User: My starting design is a 68-residue minibinder against an N-acetyltransferase from Brochothrix thermosphacta.

Target: MMYAREMKKEDLPRLREIFLKVRTAAFAWDKTETYKLEDFDKQTIDEEVLLIEEEGEILGFVSTYVPDSFIHHLFVDTTKSRKGVGSQLIAEALNRIELPATLKCVTENEKALAFYAKEGWVKTIQEKDDGISYWVMKYTN

Binder: MLVVKLNVSKLSEEKIKELKEFVSAFDELKLEEKGEYIYVYSNGSFETRQHLLYWLRRRKIPYEPQNQ

The predicted pose of the binder on its target:
Amino acid sequence: MMYAREMKKEDLPRLREIFLKVRTAAFAWDKTETYKLEDFDKQTIDEEVLLIEEEGEILGFVSTYVPDSFIHHLFVDTTKSRKGVGSQLIAEALNRIELPATLKCVTENEKALAFYAKEGWVKTIQEKDDGISYWVMKYTN
Amino acid sequence: MLVVKLNVSKLSEEKIKELKEFVSAFDELKLEEKGEYIYVYSNGSFETRQHLLYWLRRRKIPYEPQNQ
Repeated sequence: MMYAREMKKEDLPRLREIFLKVRTAAFAWDKTETYKLEDFDKQTIDEEVLLIEEEGEILGFVSTYVPDSFIHHLFVDTTKSRKGVGSQLIAEALNRIELPATLKCVTENEKALAFYAKEGWVKTIQEKDDGISYWVMKYTN
Repeated sequence: MLVVKLNVSKLSEEKIKELKEFVSAFDELKLEEKGEYIYVYSNGSFETRQHLLYWLRRRKIPYEPQNQ
């Protein structure tokens, strides 16, 4: 049975592995050779991290910067994922922040864009950083 | 590449110290002080460049972004 909870210190080794593994596989367009395990700690400073686990296995997590209602990271371990993990993580994050919420999604990540659209997120502005284009997406209700 | 340019006159000494500490934690980032400005360069990942921008914004540190 899956359930969501806040991360604990004991979860750090596994969350670091998930963040490294999933990003390296998904973000081939970035300089993934520079990615490190400790990136998780740096990239989630001052953020709330919620995870979903089932029978002691962490299936994915979401990291949110609450003051800006910004969902910074959403990662599902696809080797262990079950249907609905991403949807449940987003729902849990949205329950803890004021609307409207925002996130950024690289334009070439068509699967993630389709997922967010299905979950009610809309594209607002497209930005570019050193040749990499991304959408700022917004959720209002 | 140049990521941000910061006007020293708009920063407290404490904020400058925090910025230097942040930049020093990333091999990909380089900081240069010249005249009235601090320049931060990156030869690294998109994630690290975005992280620098988030860090500055969350601390309300004014900066001039380079490129959209």

How does it sit?

Model: The binder's second helix carries most of the interface. Its Phe46 rests against target Trp29, Asp129, Ile132 and Tyr134, and its Tyr54 against target Phe70, His72 and Lys104. Binder Glu47, Arg49 and Arg58 add salt bridges. All structures and outcomes here are computed predictions, untested by experiment.

User: In the binder, what are arginine in place of Glu28 and tyrosine in place of Glu47 likely to do to binding?

Model: Likely diminish it greatly. Binder Glu28 hydrogen-bonds to target Thr34, and binder Glu47 pairs with target Arg23. With both replaced, no reliable pose emerges.

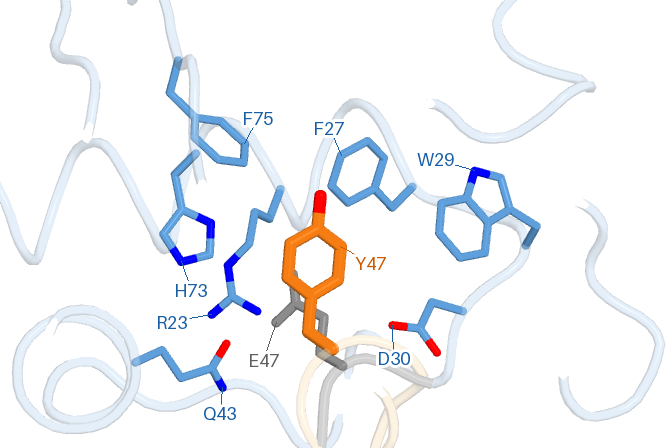
Tyrosine (orange) in place of binder Glu47 (gray), with target residues including Arg23 and Phe27 in blue. The close-ups each come from a single predicted structure, whose polar contacts are dashed; the text counts only contacts that most of the models share.

User: Does phenylalanine in place of Ala25, with proline in place of Arg59, outperform the baseline, the best design so far?

Model: No, it is predicted to underperform badly, with no settled placement. Binder Ala25 bonds through its backbone to target Lys42, while binder Arg59 only grazes target Asp46. Phenylalanine may crowd its site, or proline may distort the helix.

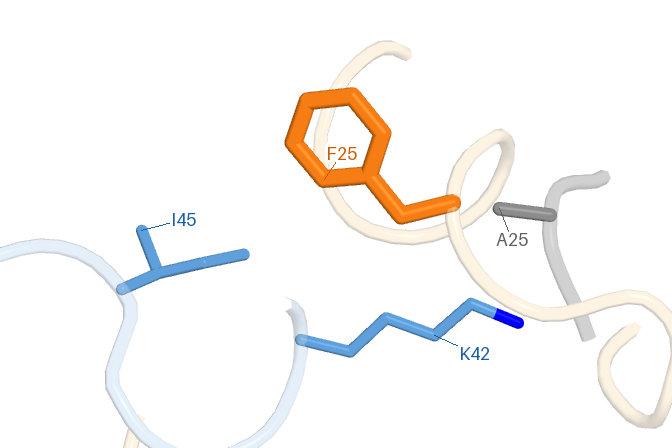
Phenylalanine in place of binder Ala25, beside target Lys42 and Ile45.

User: Could tyrosine in place of Asp27 and glutamate in place of Gln50 boost binding?

Model: No, they are expected to reduce it sharply, leaving the pose uncertain. Tyrosine cannot keep the salt bridge to target Lys36. Binder Gln50 hydrogen-bonds to target Lys104 and Asp129, and the latter may repel glutamate.

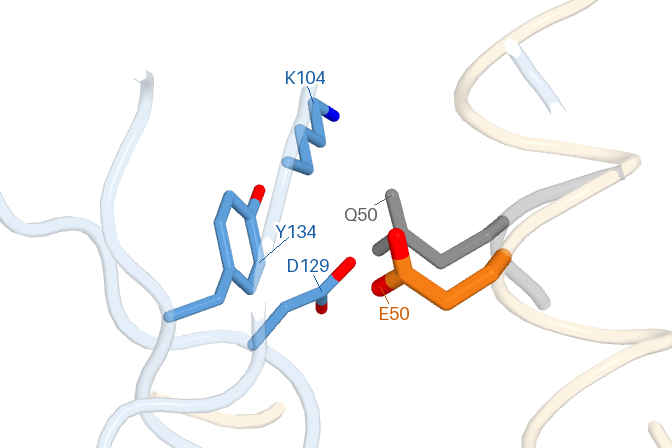
Glutamate in place of binder Gln50, with target Lys104, Asp129 and Tyr134.

User: What are aspartate in place of Ser45 and valine in place of Arg59 likely to do?

Model: They are predicted to weaken binding severely, with no dependable pose. Binder Ser45 brushes the target loop bearing Asp30, where another acid may be unwelcome. Valine also suits helices poorly.

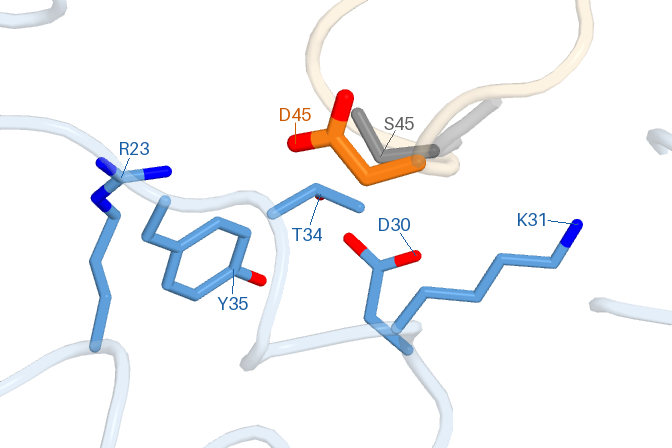
Aspartate in place of binder Ser45, near target Asp30, Lys31 and Thr34.

User: Does leucine in place of Phe26, with glutamate in place of Ser45, beat the baseline?

Model: No, it is predicted to fall far short and finds no clear seat. This step again puts an acid near target Asp30, but also removes the ring lying on target Lys42, so either could be responsible.

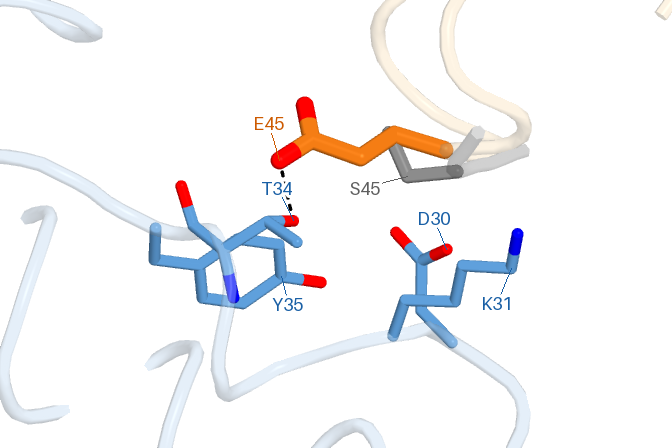
Glutamate in place of binder Ser45, near target Asp30, Lys31 and Tyr35.

User: Could methionine in place of Phe46 and tyrosine in place of Leu53 strengthen binding?

Model: Yes, they are expected to, and both enter the baseline. Methionine keeps most of phenylalanine's contacts, exchanging target Trp29 for Val106; its flexible chain may fit this largely nonpolar patch better. Tyrosine just reaches target Asp129, where leucine has no steady contact. Binder Arg49 loses its bridge to target Asp130. Neither mutation can be credited alone.

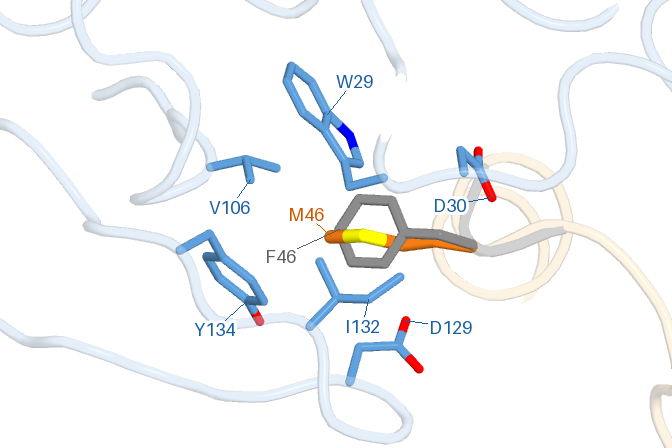
Methionine in place of binder Phe46, among target Trp29, Val106, Ile132 and Tyr134.

User: What should tyrosine in place of Met1 and aspartate in place of Met46 do to binding?

Model: Likely diminish it greatly, with no credible pose. Binder Met1 leans on target Asp130, and binder Met46 on target Val106, Ile132 and Tyr134, among which a buried charge is probably costly.

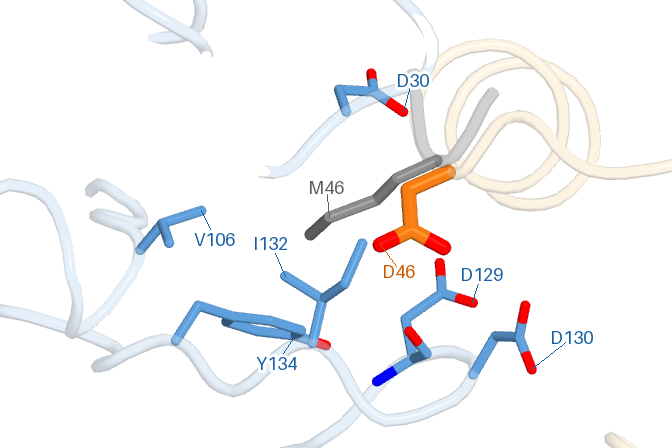
Aspartate in place of binder Met46, overlaid on the earlier pose, with target Val106, Ile132 and Tyr134.

User: Does tryptophan in place of Phe26, with glutamine in place of binder Glu47, outperform the baseline?

Model: Yes, it is predicted to, and both mutations carry forward. Tryptophan's larger ring covers target Gln43 as well as Lys42, though binder His51 stops packing against that lysine. Glutamine turns the salt bridge with target Arg23 into a hydrogen bond, shifts from target Tyr35 to Phe27, and adds a backbone hydrogen bond with target Gln43. It also removes a negative charge near target Asp39. Broader packing and less repulsion may both help.

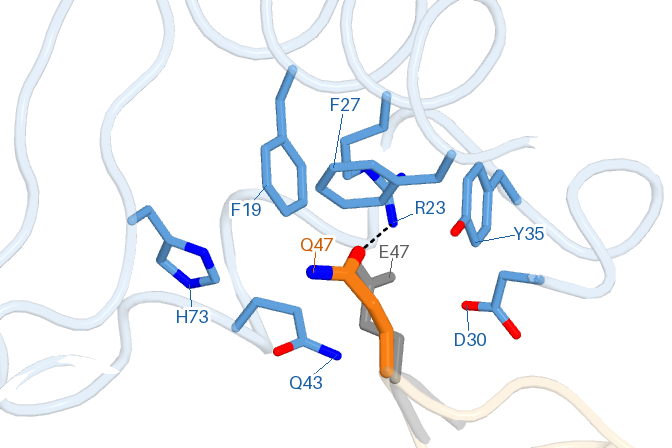
Glutamine in place of binder Glu47, with target Arg23, Phe27, Tyr35 and Gln43.

User: Could glycine in place of Ala25 and arginine in place of Thr48 boost binding?

Model: No, they are predicted to reduce it sharply. Threonine only skims target Gln43, whereas arginine bonds to the target's Thr34 backbone and pairs with its Asp39, but sits near its positive Lys36. Hydrogen bonds to target Lys42 and Gln43 disappear, as does the one from binder Glu28. Glycine may also loosen the first helix.

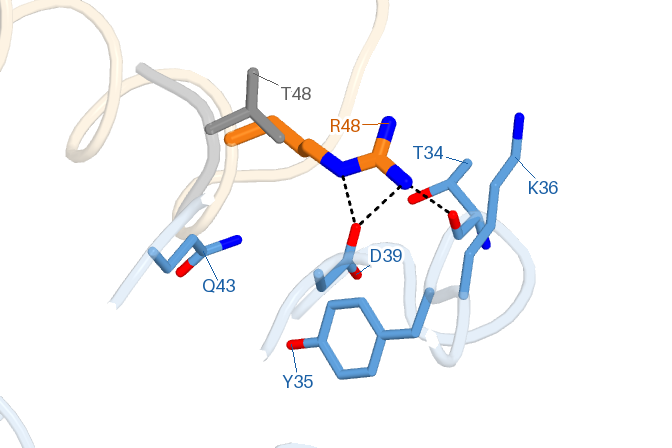
Arginine in place of binder Thr48, with target Thr34, Lys36 and Asp39.

User: What are lysine in place of Asn43 and arginine in place of Gln47 likely to do?

Model: They are expected to weaken binding greatly, leaving no trustworthy pose. Binder Asn43 makes a backbone hydrogen bond with target Lys31, and binder Gln47 bonds to target Arg23. Both partners are positive and may repel the replacements.

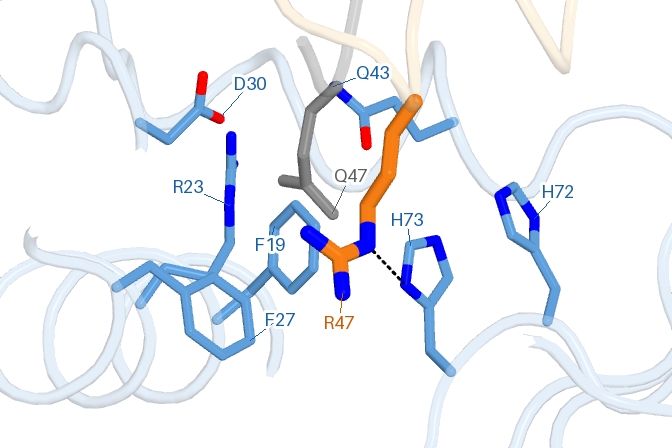
Arginine in place of binder Gln47, near target Arg23, Phe27 and Asp30.

User: Does lysine in place of Arg49, with alanine in place of Arg58, outdo the baseline?

Model: No, its predicted binding is far poorer and its placement unresolved. Alanine cannot reproduce binder Arg58's bridge to target Glu47 or its packing against target Tyr65. Lysine keeps the charge facing target Asp129, but may grip it less well than arginine's forked tip.

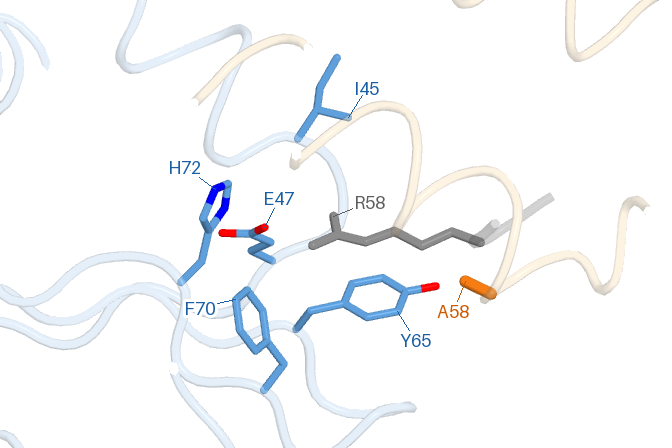
Alanine in place of binder Arg58, with target Glu47 and Tyr65.

User: Could lysine in place of Arg58 and glutamate in place of Arg59 tighten binding?

Model: No, they are expected to loosen it greatly, with no convincing pose. Binder Arg59 has no steady contact, but an acid there may repel target Asp46. Lysine may also lack arginine's reach toward target Glu47 and its flat face for target Tyr65.

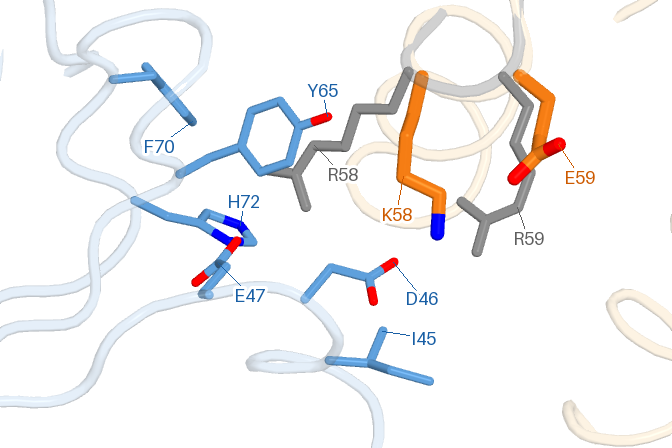
Lysine and glutamate in place of binder Arg58 and Arg59, overlaid on the earlier pose, with target Asp46, Glu47 and Tyr65.

User: What is the likely effect of glutamate in place of Gly44 and lysine in place of Gln47?

Model: They are predicted to diminish binding greatly, leaving no reliable arrangement. Binder Gly44 lightly touches target Lys31, and its loop may need glycine's flexibility. Lysine replaces a neutral partner of target Arg23 with a like charge.

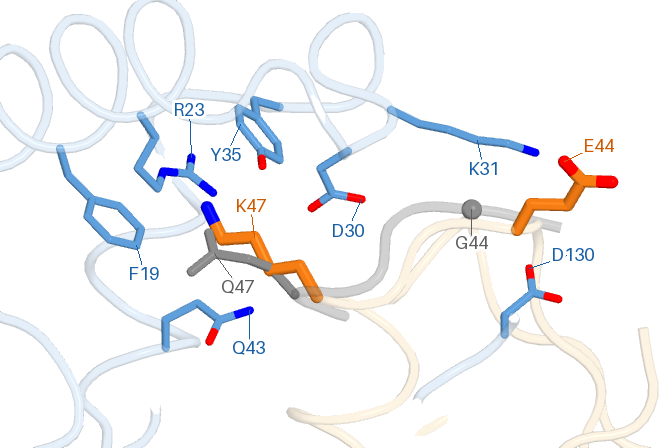
Lysine and glutamate in place of binder Gln47 and Gly44, overlaid on the earlier pose, with target Arg23, Asp30 and Lys31.

User: Does glutamine in place of both Glu28 and Arg58 outperform the baseline?

Model: No, it is predicted to underperform by far. Binder Gln58 still lies against target Tyr65 but loses the bridge to target Glu47, and binder Gln28 loses the bond to target Thr34. Other contacts come and go, so the lost charge pair is only a plausible cause.

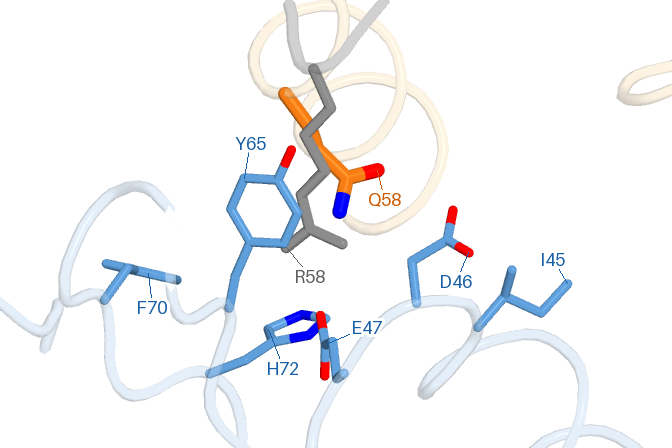
Glutamine in place of binder Arg58, with target Asp46, Glu47 and Tyr65.

User: Could asparagine in place of Gln47 and lysine in place of Arg58 boost binding?

Model: No, they are expected to cut it sharply, and the pose becomes doubtful. Both keep their chemistry but are shorter, perhaps too short for target Arg23 and Glu47 respectively.

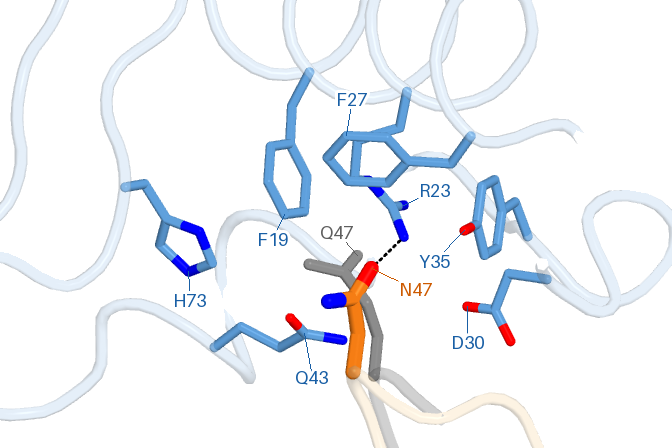
Asparagine in place of binder Gln47, with target Arg23, Phe27 and Gln43.

User: What are alanine in place of Ser45 and phenylalanine in place of Arg49 likely to do?

Model: Modelled binding falls greatly, with no well-defined pose. Serine's contacts are light, so losing the salt bridge to target Asp129 seems the likelier cause, though this step cannot separate the two.

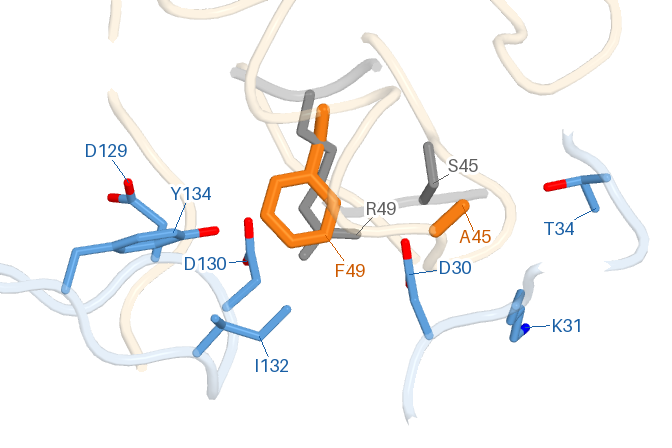
Phenylalanine and alanine in place of binder Arg49 and Ser45, with target Asp30, Asp129 and Asp130.

User: Does methionine in place of Gln50, with leucine in place of Arg59, beat the baseline?

Model: Yes, it is predicted to bind better and becomes the baseline. Methionine trades hydrogen bonds to target Lys104 and Asp129 for packing against target Tyr134, perhaps avoiding the cost of burying an amide. Nearby binder residues gain packing on target Trp29, Tyr35 and Asp129, while binder Tyr54 leaves target Lys104. Leucine, like the arginine before it, has no steady contact, so contacts cannot explain any share it has.

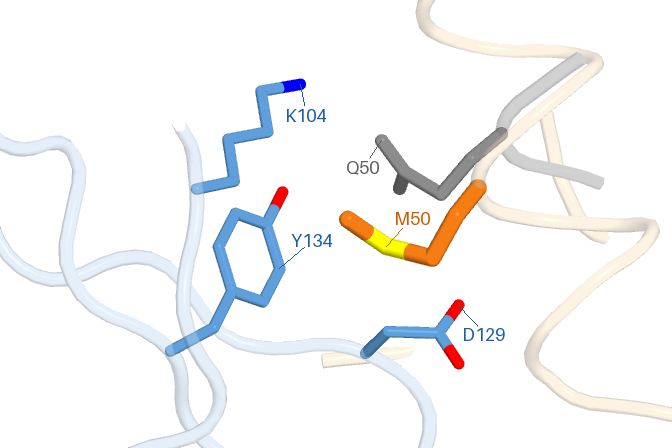
Methionine in place of binder Gln50, with target Lys104, Asp129 and Tyr134.

User: Could asparagine in place of Arg49 and phenylalanine in place of Lys60 strengthen binding?

Model: No, they are predicted to weaken it greatly. Asparagine gives up salt bridges to target Asp129 and Asp130, and new contacts from binder Tyr53 to the latter apparently fail to compensate. Phenylalanine loses only a glancing touch on target Asp68.

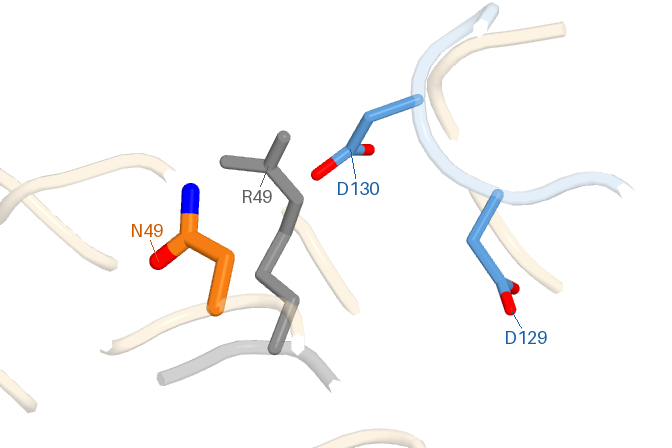
Asparagine in place of binder Arg49, with target Asp129 and Asp130.

User: What should glutamate in place of Asp27 and proline in place of Lys60 do to binding?

Model: Likely diminish it. Glutamate turns a faint contact with target Lys36 into a salt bridge, while proline loses the touch on target Asp68. Packing shifts from target Phe27, Trp29 and Tyr35 to target Val106 and Lys104, possibly a poor exchange.

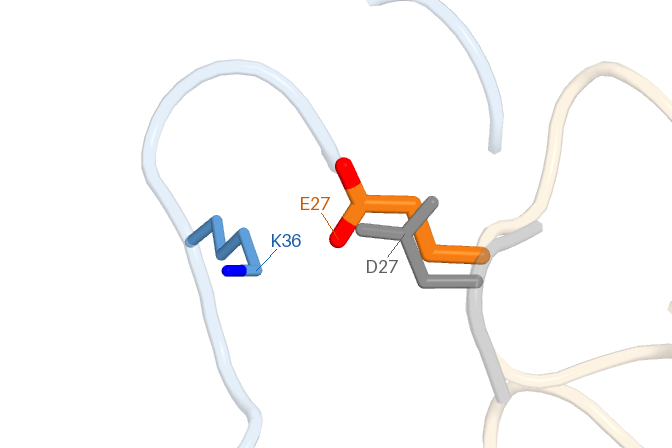
Glutamate in place of binder Asp27, with target Lys36.

User: Which design comes out best?

Model: The binder with Trp26, Met46, Gln47, Met50, Tyr53 and Leu59, which has a confidently modelled interface and is predicted to bind far better than the start.

Its sequence: MLVVKLNVSKLSEEKIKELKEFVSAWDELKLEEKGEYIYVYSNGSMQTRMHLYYWLRRLKIPYEPQNQ

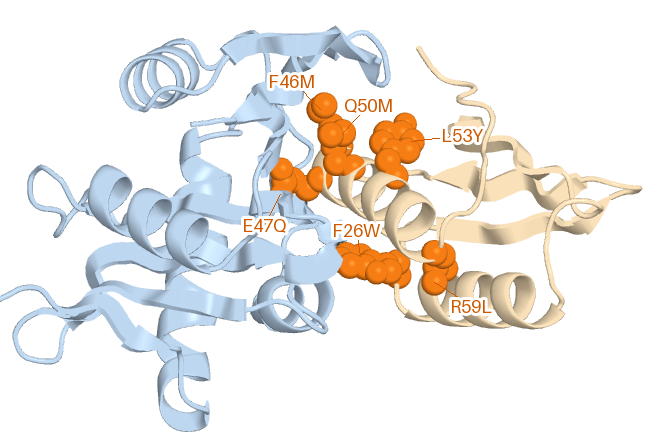
The final complex, target pale blue and binder pale orange, with changed side chains as orange spheres.

User: What does this target want from a binder?

Model: The predictions favor a helix with methionine at binder positions 46 and 50 against the patch around target Tyr134, and neutral glutamine at 47 beside target Arg23. They favor keeping arginine at 49 for target Asp129 and Asp130, and at 58 near target Asp46 and Glu47. Binder aromatics complete the surface: Trp26 on target Lys42 and Gln43, Tyr53 on target Asp129, and Tyr54 on target Tyr65, Phe70 and His72.

They disfavor acids at binder positions 45 and 46, positive charge at 47, and replacing either key arginine, even with lysine. Since every step pairs two mutations, these single-position preferences remain inferences.